This bacterial VRR-NUC domain-containing protein offers a nanobody (VHH) a mixed surface. A greasy patch formed by Leu75, Ile77, Val78, Ala86, Leu90 and Ile94 is ringed by charged and polar groups, among them Lys43, Lys45, Glu57, Asn70, Lys92 and Glu93. A binder has to cover the patch without stranding charge on it, and still satisfy the polar rim. All structures and binding effects described here are computed predictions, and only experiments could confirm them.

Target sequence: MTPEGKVKKQVKKILDDIGAYHFSPMTAGFGRSGVPDIIACVKGKFIGIECKAGKNEPTLLQKHNMKLINQSGGLSIVVNESNIEALLTLVKEI

Starting nanobody sequence: QVQLQESGGGLVQAGGSLRLSCAASGRTSIILRMGWYRQAPGKERELVATIGWSGDEKYADSVRGRFTIARDNAKNTVYLQMNSLNPEDTAVYYCNAVTLGDDGFGFVRYWGQGTQVTVSS

Backbone model:
Amino acid sequence: MTPEGKVKKQVKKILDDIGAYHFSPMTAGFGRSGVPDIIACVKGKFIGIECKAGKNEPTLLQKHNMKLINQSGGLSIVVNESNIEALLTLVKEI
Amino acid sequence: QVQLQESGGGLVQAGGSLRLSCAASGRTSIILRMGWYRQAPGKERELVATIGWSGDEKYADSVRGRFTIARDNAKNTVYLQMNSLNPEDTAVYYCNAVTLGDDGFGFVRYWGQGTQVTVSS
Repeated sequence: MTPEGKVKKQVKKILDDIGAYHFSPMTAGFGRSGVPDIIACVKGKFIGIECKAGKNEPTLLQKHNMKLINQSGGLSIVVNESNIEALLTLVKEI
Repeated sequence: QVQLQESGGGLVQAGGSLRLSCAASGRTSIILRMGWYRQAPGKERELVATIGWSGDEKYADSVRGRFTIARDNAKNTVYLQMNSLNPEDTAVYYCNAVTLGDDGFGFVRYWGQGTQVTVSS
């Protein structure tokens, strides 16, 4: 399992534990590019979650989608090994 | 970027009341937590009260039962109703807001310019 895949698995466990509906978009060239790794509905809020390993950052296209999600009243968060607790904090505050 | 504008400060006699307001602007996503801190001369800035998006409230022990925090999510505005004021409540009151950062990696805290509250005996 890749380092990024391990982060994604940890995020999915958090979402499962709180009972949030979530899925991983699969766009294979037919849908919108640069979408978040995981889309979740938490307490009625649309949340886009980018999972990254180490020092990796979202691509420009991923950042564009994050901005669009935020502008639409949703939330966008980037999660890596060092900040997974931020997802828990976000869920608590909404 | 978030800009915070406080209002409602002033001079009041002991036992009196004041209501502070703080409006947030410049926002592209929800503001997770809003609140009030205060700083008296020669002292460190201290928490007064905070309120989350969901309405959960937290108060410093020194103001519990006298101050009430409230929030209007549609207006991105937080209020502090201050009752039974005493001279020890004299301070500059600062509005505070917490959001998710634009880069998505963490949380960002914003501060207002402050509003003076003076309680005379």

Residues are numbered sequentially along each chain. In the starting model, the nanobody's Phe107 (CDR3) covers the target's Ala86, Thr89 and Leu90, Leu100 (CDR3) sits on Ile77, and Arg33 (CDR1) forms a salt bridge with Glu93. This nanobody is the first parent sequence.

## Variant 1: positions 54, 104 and 105

The mutations are Ser54 to Pro in CDR2, with Gly104 to Tyr and Phe105 to Asn in CDR3. Together they are predicted to impair binding severely, so the parent sequence stays. In the parent, Gly104 pairs backbone to backbone with the target's Val78, while Phe105 rests on Pro58 and Val78 and its backbone hydrogen-bonds to Asn83. Ser54 has only marginal contact with Ile94. The model places none of the new side chains reliably, so the contacts cannot show which mutation does the harm.

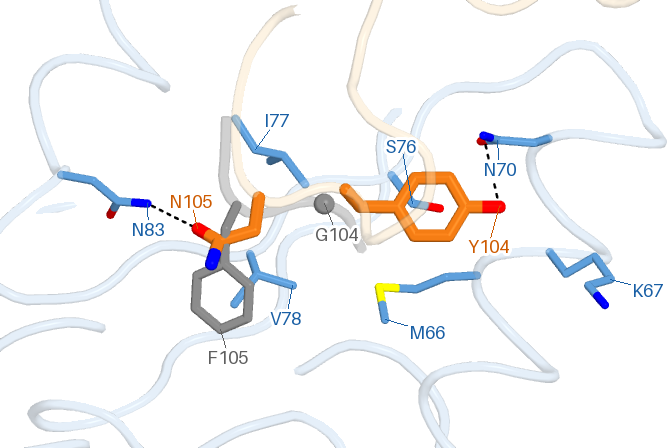
Gly104 to Tyr and Phe105 to Asn, with the old side chains in gray, the new ones in orange and target residues including Asn70, Ile77, Val78 and Asn83 in blue. Each close-up shows one of several predicted models, with close polar atoms joined by dashes; the discussion ignores those that don't recur across predictions.

## Variant 2: position 30

Ile30 to Ser, in CDR1, is predicted to improve binding and becomes part of the parent sequence. Ile30 lies against the target's Leu75; Ser30 has only slight contact with Leu75 and Asn70. Around it, the binder's Arg27 and Ser29 gain hydrogen bonds to Asn70, and Leu32 reaches Ile94. Trp53 loses Ile94, and Lys58 no longer sits close to the like-charged Lys92. A small polar side chain probably suits the neighborhood of Asn70 better than a bulky greasy one.

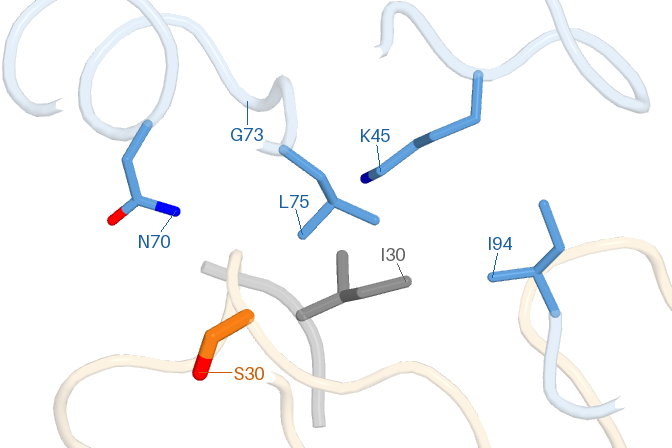
Ile30 to Ser, shown with target residues including Asn70, Leu75 and Ile94.

## Variant 3: position 105

Phe105 to Arg, in CDR3, is predicted to improve binding, and the parent sequence now carries Arg105. Phe105 covers Pro58 and Val78, with a backbone hydrogen bond to Asn83. Arg105 keeps Val78 but gives up Pro58; its side chain hydrogen-bonds to the backbone of Asn56 and forms a salt bridge with Glu57. The likely gain is a positive charge opposite an acidic target residue.

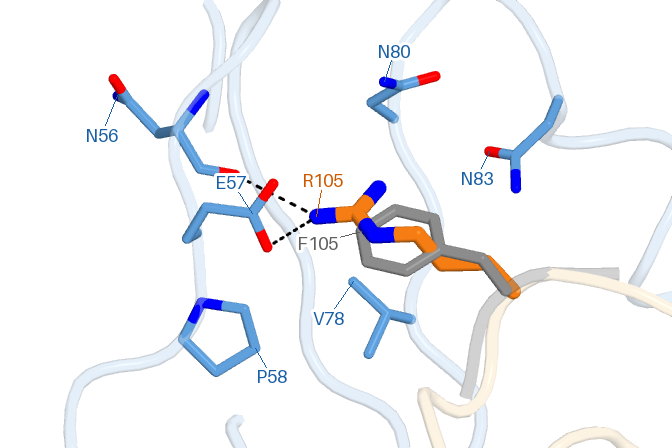
Phe105 to Arg, shown with target residues including Asn56, Glu57, Pro58 and Val78.

## Variant 4: position 32

Leu32 to Asp, in CDR1, is predicted to impair binding severely and is not kept. In the parent sequence, Leu32 nestles among the target's Leu75, Leu90, Glu93 and Ile94. Asp32 still touches Leu90 and Glu93 and hydrogen-bonds to the backbone of Ile94, and the binder's Lys58 gains a salt bridge with Glu93. Even so, Leu75 is lost here, both by residue 32 and by Leu100, and Val98 leaves Glu93. A negative charge probably fits poorly in a greasy pocket beside an acidic residue.

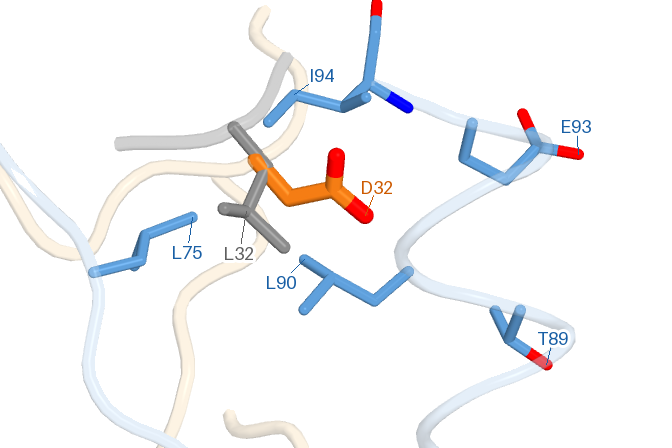
Leu32 to Asp, shown with target residues including Leu75, Leu90, Glu93 and Ile94.

## Variant 5: position 58

Lys58 to Arg, in CDR2, is predicted to leave binding essentially unchanged, and the parent sequence keeps Lys58. The lysine makes only slight contact with the target's Lys92, whereas Arg58 lies against Lys92 and hydrogen-bonds to its backbone. Val98 meanwhile loses its contact with Glu93. The new contacts may be offset by the closeness of two positive charges.

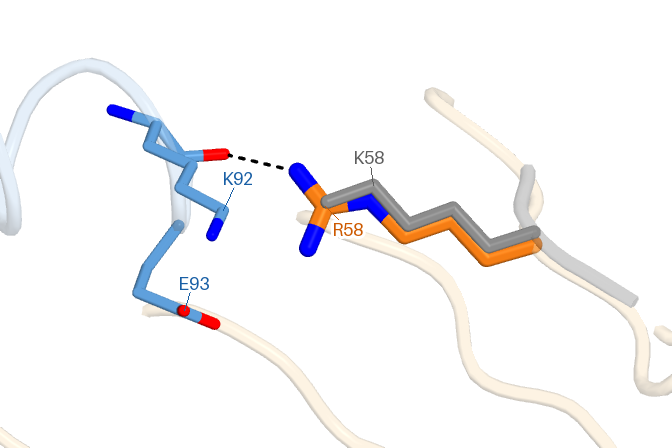
Lys58 to Arg, shown with target residues Lys92 and Glu93.

## Variant 6: positions 100, 104 and 107

Three CDR3 mutations come together: Leu100 to Phe, Gly104 to Glu and Phe107 to Ser. The set is predicted to impair binding severely, and the parent sequence stands. Phe100 trades Leu75 for Ala86 and Leu90 while holding Ile77. Glu104 loses the backbone pairing with Val78 and finds no steady partner. Ser107 keeps only a faint contact with Thr89, where Phe107 had covered Ala86, Thr89 and Leu90. Losing that aromatic cover is a plausible contributor, but the three effects cannot be separated.

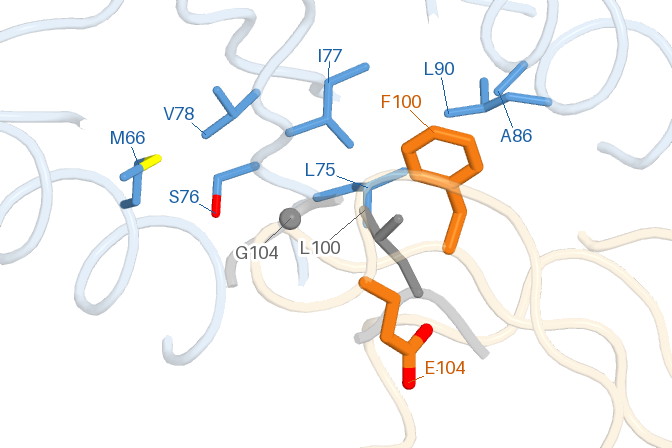
Leu100 to Phe and Gly104 to Glu, shown with target residues including Leu75, Ile77, Val78 and Leu90.

## Variant 7: position 53

Trp53 to Met, in CDR2, is predicted to impair binding, and Trp53 stays. The tryptophan lies over the target's Gly44 and Lys45. Met53 keeps Lys45, adds Leu75 and Ile94, and pairs backbone to backbone with Ile94, as does the neighboring Ser54. Against that, Ser29 loses its hydrogen bond to the backbone of Asn70, and Leu100 loses Leu75. The contacts at position 53 do not explain the result; the loss of a broad aromatic surface may matter.

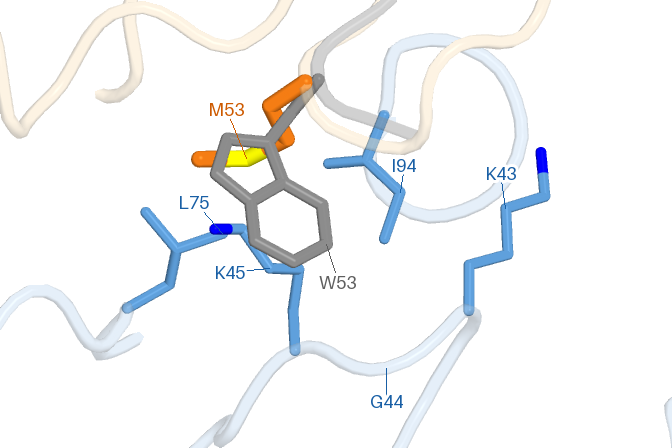
Trp53 to Met, shown with target residues including Gly44, Lys45, Leu75 and Ile94.

## Variant 8: position 100

Leu100 to Asn, in CDR3, is predicted to impair binding severely, leaving the parent sequence as it was. Leu100 packs against the target's Leu75 and Ile77. Asn100 gives up both and gains a hydrogen bond to the backbone of Ser76. One polar contact probably does not repay the loss of greasy contact here.

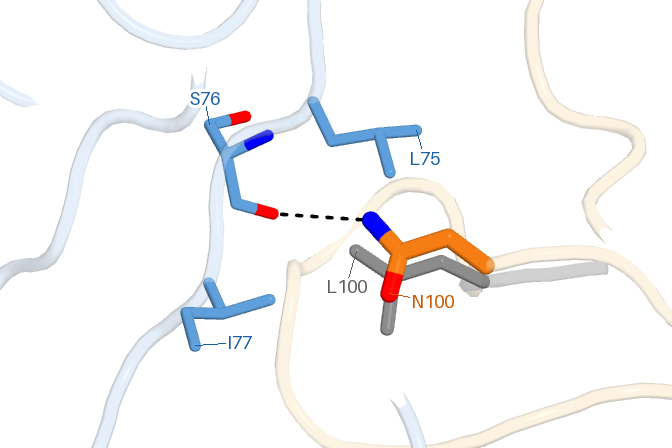
Leu100 to Asn, shown with target residues Leu75, Ser76 and Ile77.

## Variant 9: positions 29, 33 and 100

Ser29 to His and Arg33 to Asp, both in CDR1, join Leu100 to Gly in CDR3. The combination is predicted to impair binding severely and is dropped. In the parent sequence, Ser29 hydrogen-bonds to Asn70, Arg33 holds Glu93 through a salt bridge and a hydrogen bond to its backbone, and Leu100 covers Leu75 and Ile77. The new side chains have no dependable placement. Asp33 would set a negative charge against Glu93, a likely penalty, though its share of the effect is unknown.

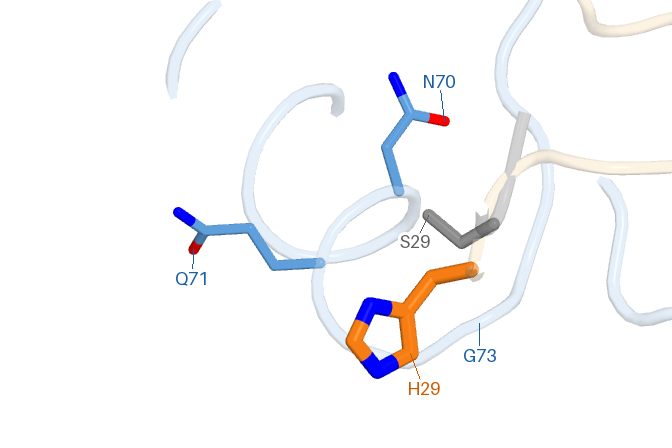
Ser29 to His, shown with target residues Asn70, Gln71 and Gly73.

## Variant 10: position 100

Leu100 to Val is predicted to impair binding, though less drastically than Asn at the same position, and Leu100 remains. Val100 still reaches the target's Leu75 and Ile77. Elsewhere, Leu32 loses Ile94 and Val98 loses Glu93. The shorter side chain probably fills the greasy site less completely.

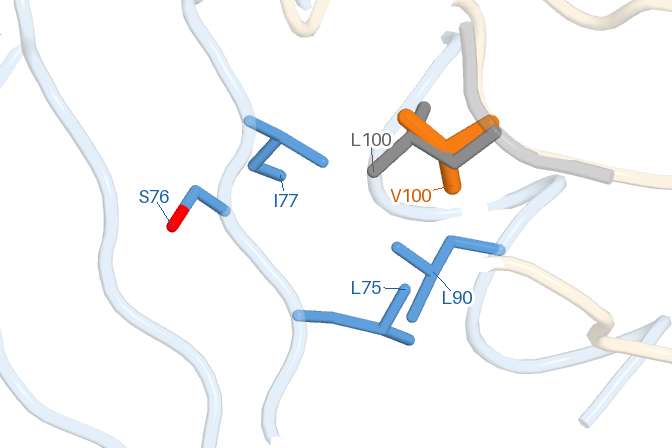
Leu100 to Val, shown with target residues Leu75, Ser76, Ile77 and Leu90.

## Variant 11: positions 32, 54 and 105

The mutations are Leu32 to Pro (CDR1), Ser54 to Pro (CDR2) and Arg105 to Lys (CDR3). As a set they are predicted to impair binding severely, so the parent sequence is retained. At stake are Leu32's greasy contacts, Ser54's side-chain hydrogen bond to the backbone of Ile94, and Arg105's links to Asn56 and Glu57. With no trustworthy placement for the new residues, the damage cannot be assigned to any one of them.

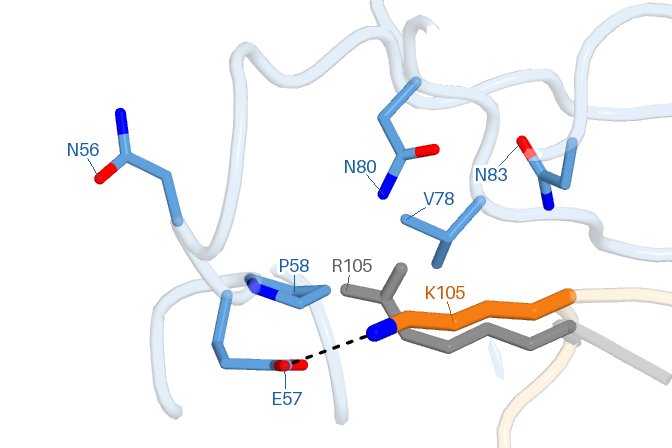
Arg105 to Lys, shown with target residues including Asn56, Glu57 and Val78.

## Variant 12: positions 29, 98 and 102

Ser29 to Asn in CDR1 is combined with Val98 to Leu and Asp102 to Glu in CDR3. The trio is predicted to improve binding, and all three mutations enter the parent sequence. Asn29 keeps the hydrogen bond to the backbone of Asn70 and packs against Asn70 and Gly73, though it gives up Ser29's bond to the Asn70 side chain. Leu98 touches Glu93 just as Val98 did, and residue 102 has no steady target contact before or after. Asn29's larger polar side chain may help, but the credit cannot be divided.

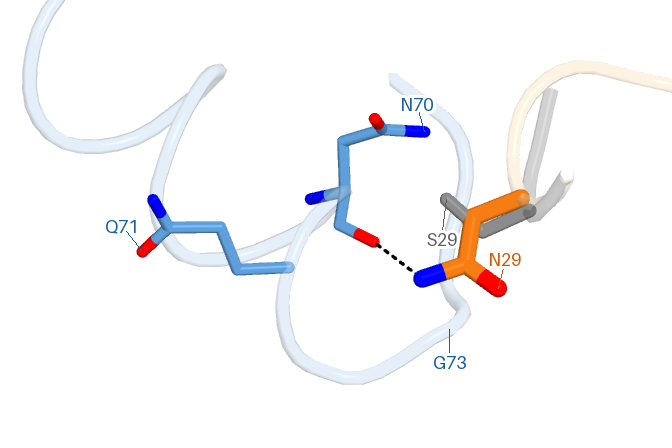
Ser29 to Asn, shown with target residues Asn70, Gln71 and Gly73.

## Variant 13: position 98

Leu98 to Met, in CDR3, is predicted to make no real difference to binding, and Leu98 is kept. Both side chains pack against the target's Glu93. Their similar size and greasy character probably make them interchangeable here.

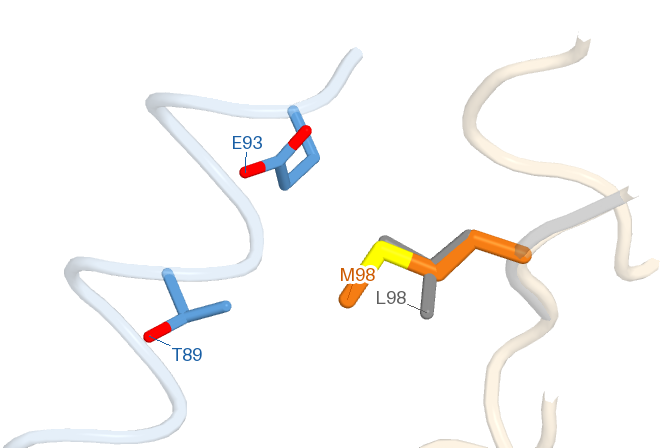
Leu98 to Met, shown with target residues Thr89 and Glu93.

## Variant 14: positions 32, 98 and 104

Leu32 to His in CDR1 accompanies Leu98 to Tyr and Gly104 to Pro in CDR3. Together they are predicted to impair binding severely, and none is carried forward. The parent contacts at risk are Leu32's with Leu75, Leu90, Glu93 and Ile94, Leu98's with Glu93, and Gly104's backbone pairing with Val78. Proline lacks the backbone NH that such pairing can use, which may contribute, but the model does not place the new residues with confidence.

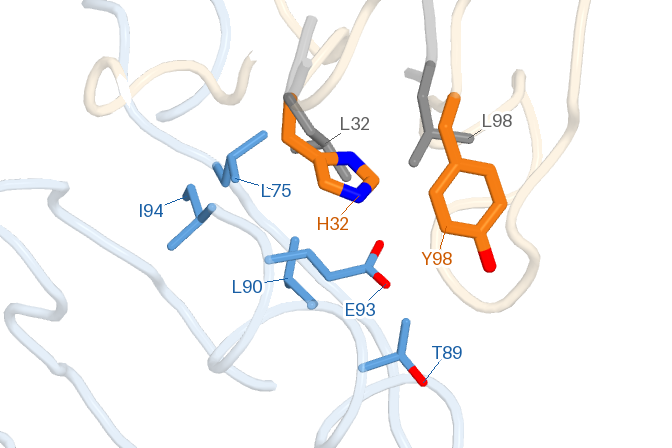
Leu32 to His and Leu98 to Tyr, shown with target residues including Leu75, Leu90, Glu93 and Ile94.

## Variant 15: position 98

Leu98 to Asn is predicted to hold binding about level, so the parent sequence does not change. Asn98 replaces Leu98's packing on Glu93 with a hydrogen bond to the same residue, while the binder's Arg33 loses its salt bridge there. One polar interaction may simply offset the other.

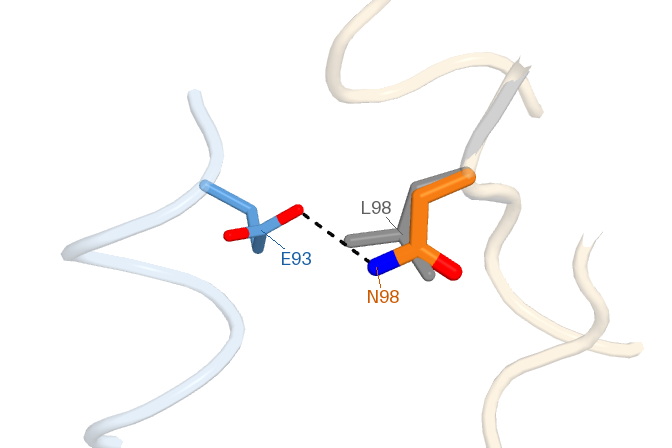
Leu98 to Asn, shown with target residue Glu93.

## Variant 16: position 104

Gly104 to Ala, in CDR3, is predicted to have little effect on binding, and Gly104 stays. Ala104 preserves the backbone pairing with Val78, although Asn29 loses Gly73 and Leu100 loses Leu75. A single added methyl group is probably small enough to be tolerated.

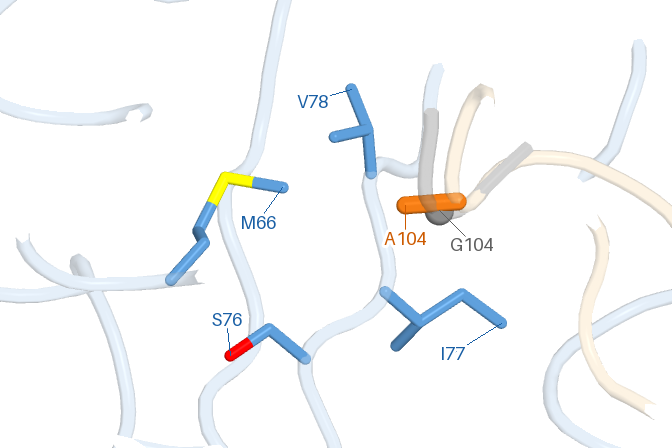
Gly104 to Ala, shown with target residues Met66, Ser76, Ile77 and Val78.

## Variant 17: positions 29, 30 and 52

Asn29 to Phe and Ser30 to Asn in CDR1 are paired with Gly52 to Ser in CDR2. This set is predicted to impair binding, and the parent sequence is left intact. Phe29 still packs on Asn70 but loses the hydrogen bond to its backbone and the contact with Gly73. Asn30 gains Leu75, Ser52 hydrogen-bonds to the backbone of Ile94, and Trp53 also reaches Ile94, while Leu32 loses it. Phe29's inability to replace the lost side-chain hydrogen bond may weigh most, but the mutations are not separated.

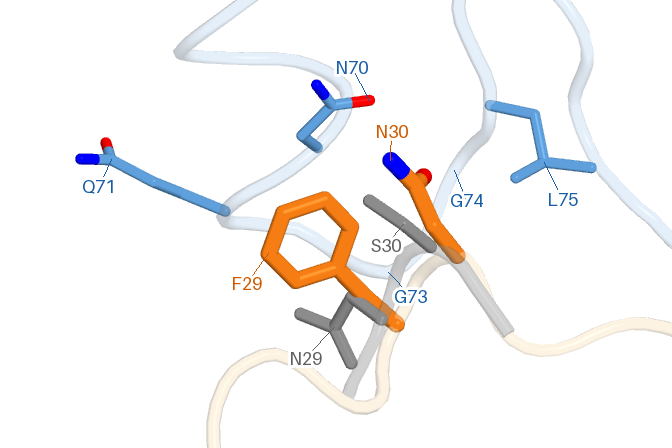
Asn29 to Phe and Ser30 to Asn, shown with target residues including Asn70, Gly73 and Leu75.

## The final design

The best design is the parent sequence set by variant 12. It carries Asn29, Ser30, Leu98, Glu102 and Arg105, and is predicted to bind far better than the starting nanobody.

Final nanobody sequence: QVQLQESGGGLVQAGGSLRLSCAASGRTNSILRMGWYRQAPGKERELVATIGWSGDEKYADSVRGRFTIARDNAKNTVYLQMNSLNPEDTAVYYCNALTLGEDGRGFVRYWGQGTQVTVSS

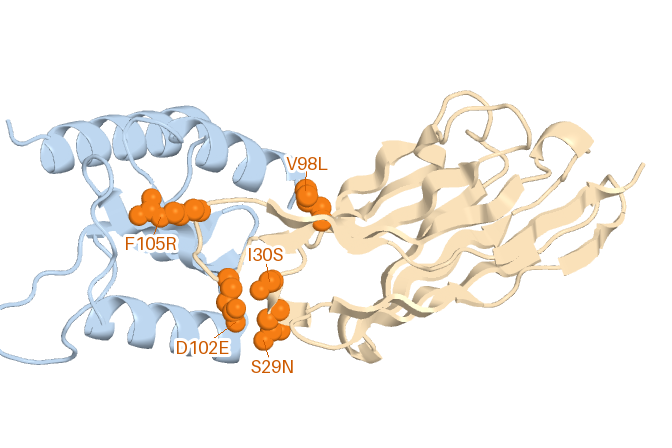
The whole final complex, with the target in pale blue, the binder in pale orange and the side chains that differ from the start as orange spheres.

## What this target wants from a binder

The predictions favor a greasy core with a polar rim. Position 100 wants leucine: valine is predicted to be worse and asparagine much worse. Position 32 also favors leucine, since aspartate alone is strongly unfavorable; proline and histidine appear only in failing combinations. Phe107 covers Ala86, Thr89 and Leu90, and its one replacement, serine, comes in a poor set. Trp53 is favored over methionine.

At the rim, position 30 prefers small, polar serine to isoleucine, and position 105 prefers arginine to phenylalanine. In the final model, Arg105 holds the backbone of Asn56, while its salt bridge with Glu57 no longer appears. Arg33 faces Glu93 and is best left positive, though aspartate there was tested only alongside other changes. Asn29 suits the area around Asn70, with similar doubt about its separate contribution.

Position 104 needs to preserve its backbone pairing with Val78. Glycine and alanine both do so, while tyrosine, glutamate and proline occur only in failing sets. Positions 58 and 98 tolerate the single substitutions tried. The main things to avoid are acidic or polar side chains in the greasy core, and, more tentatively, proline at position 54, which appears twice, each time in a failing combination.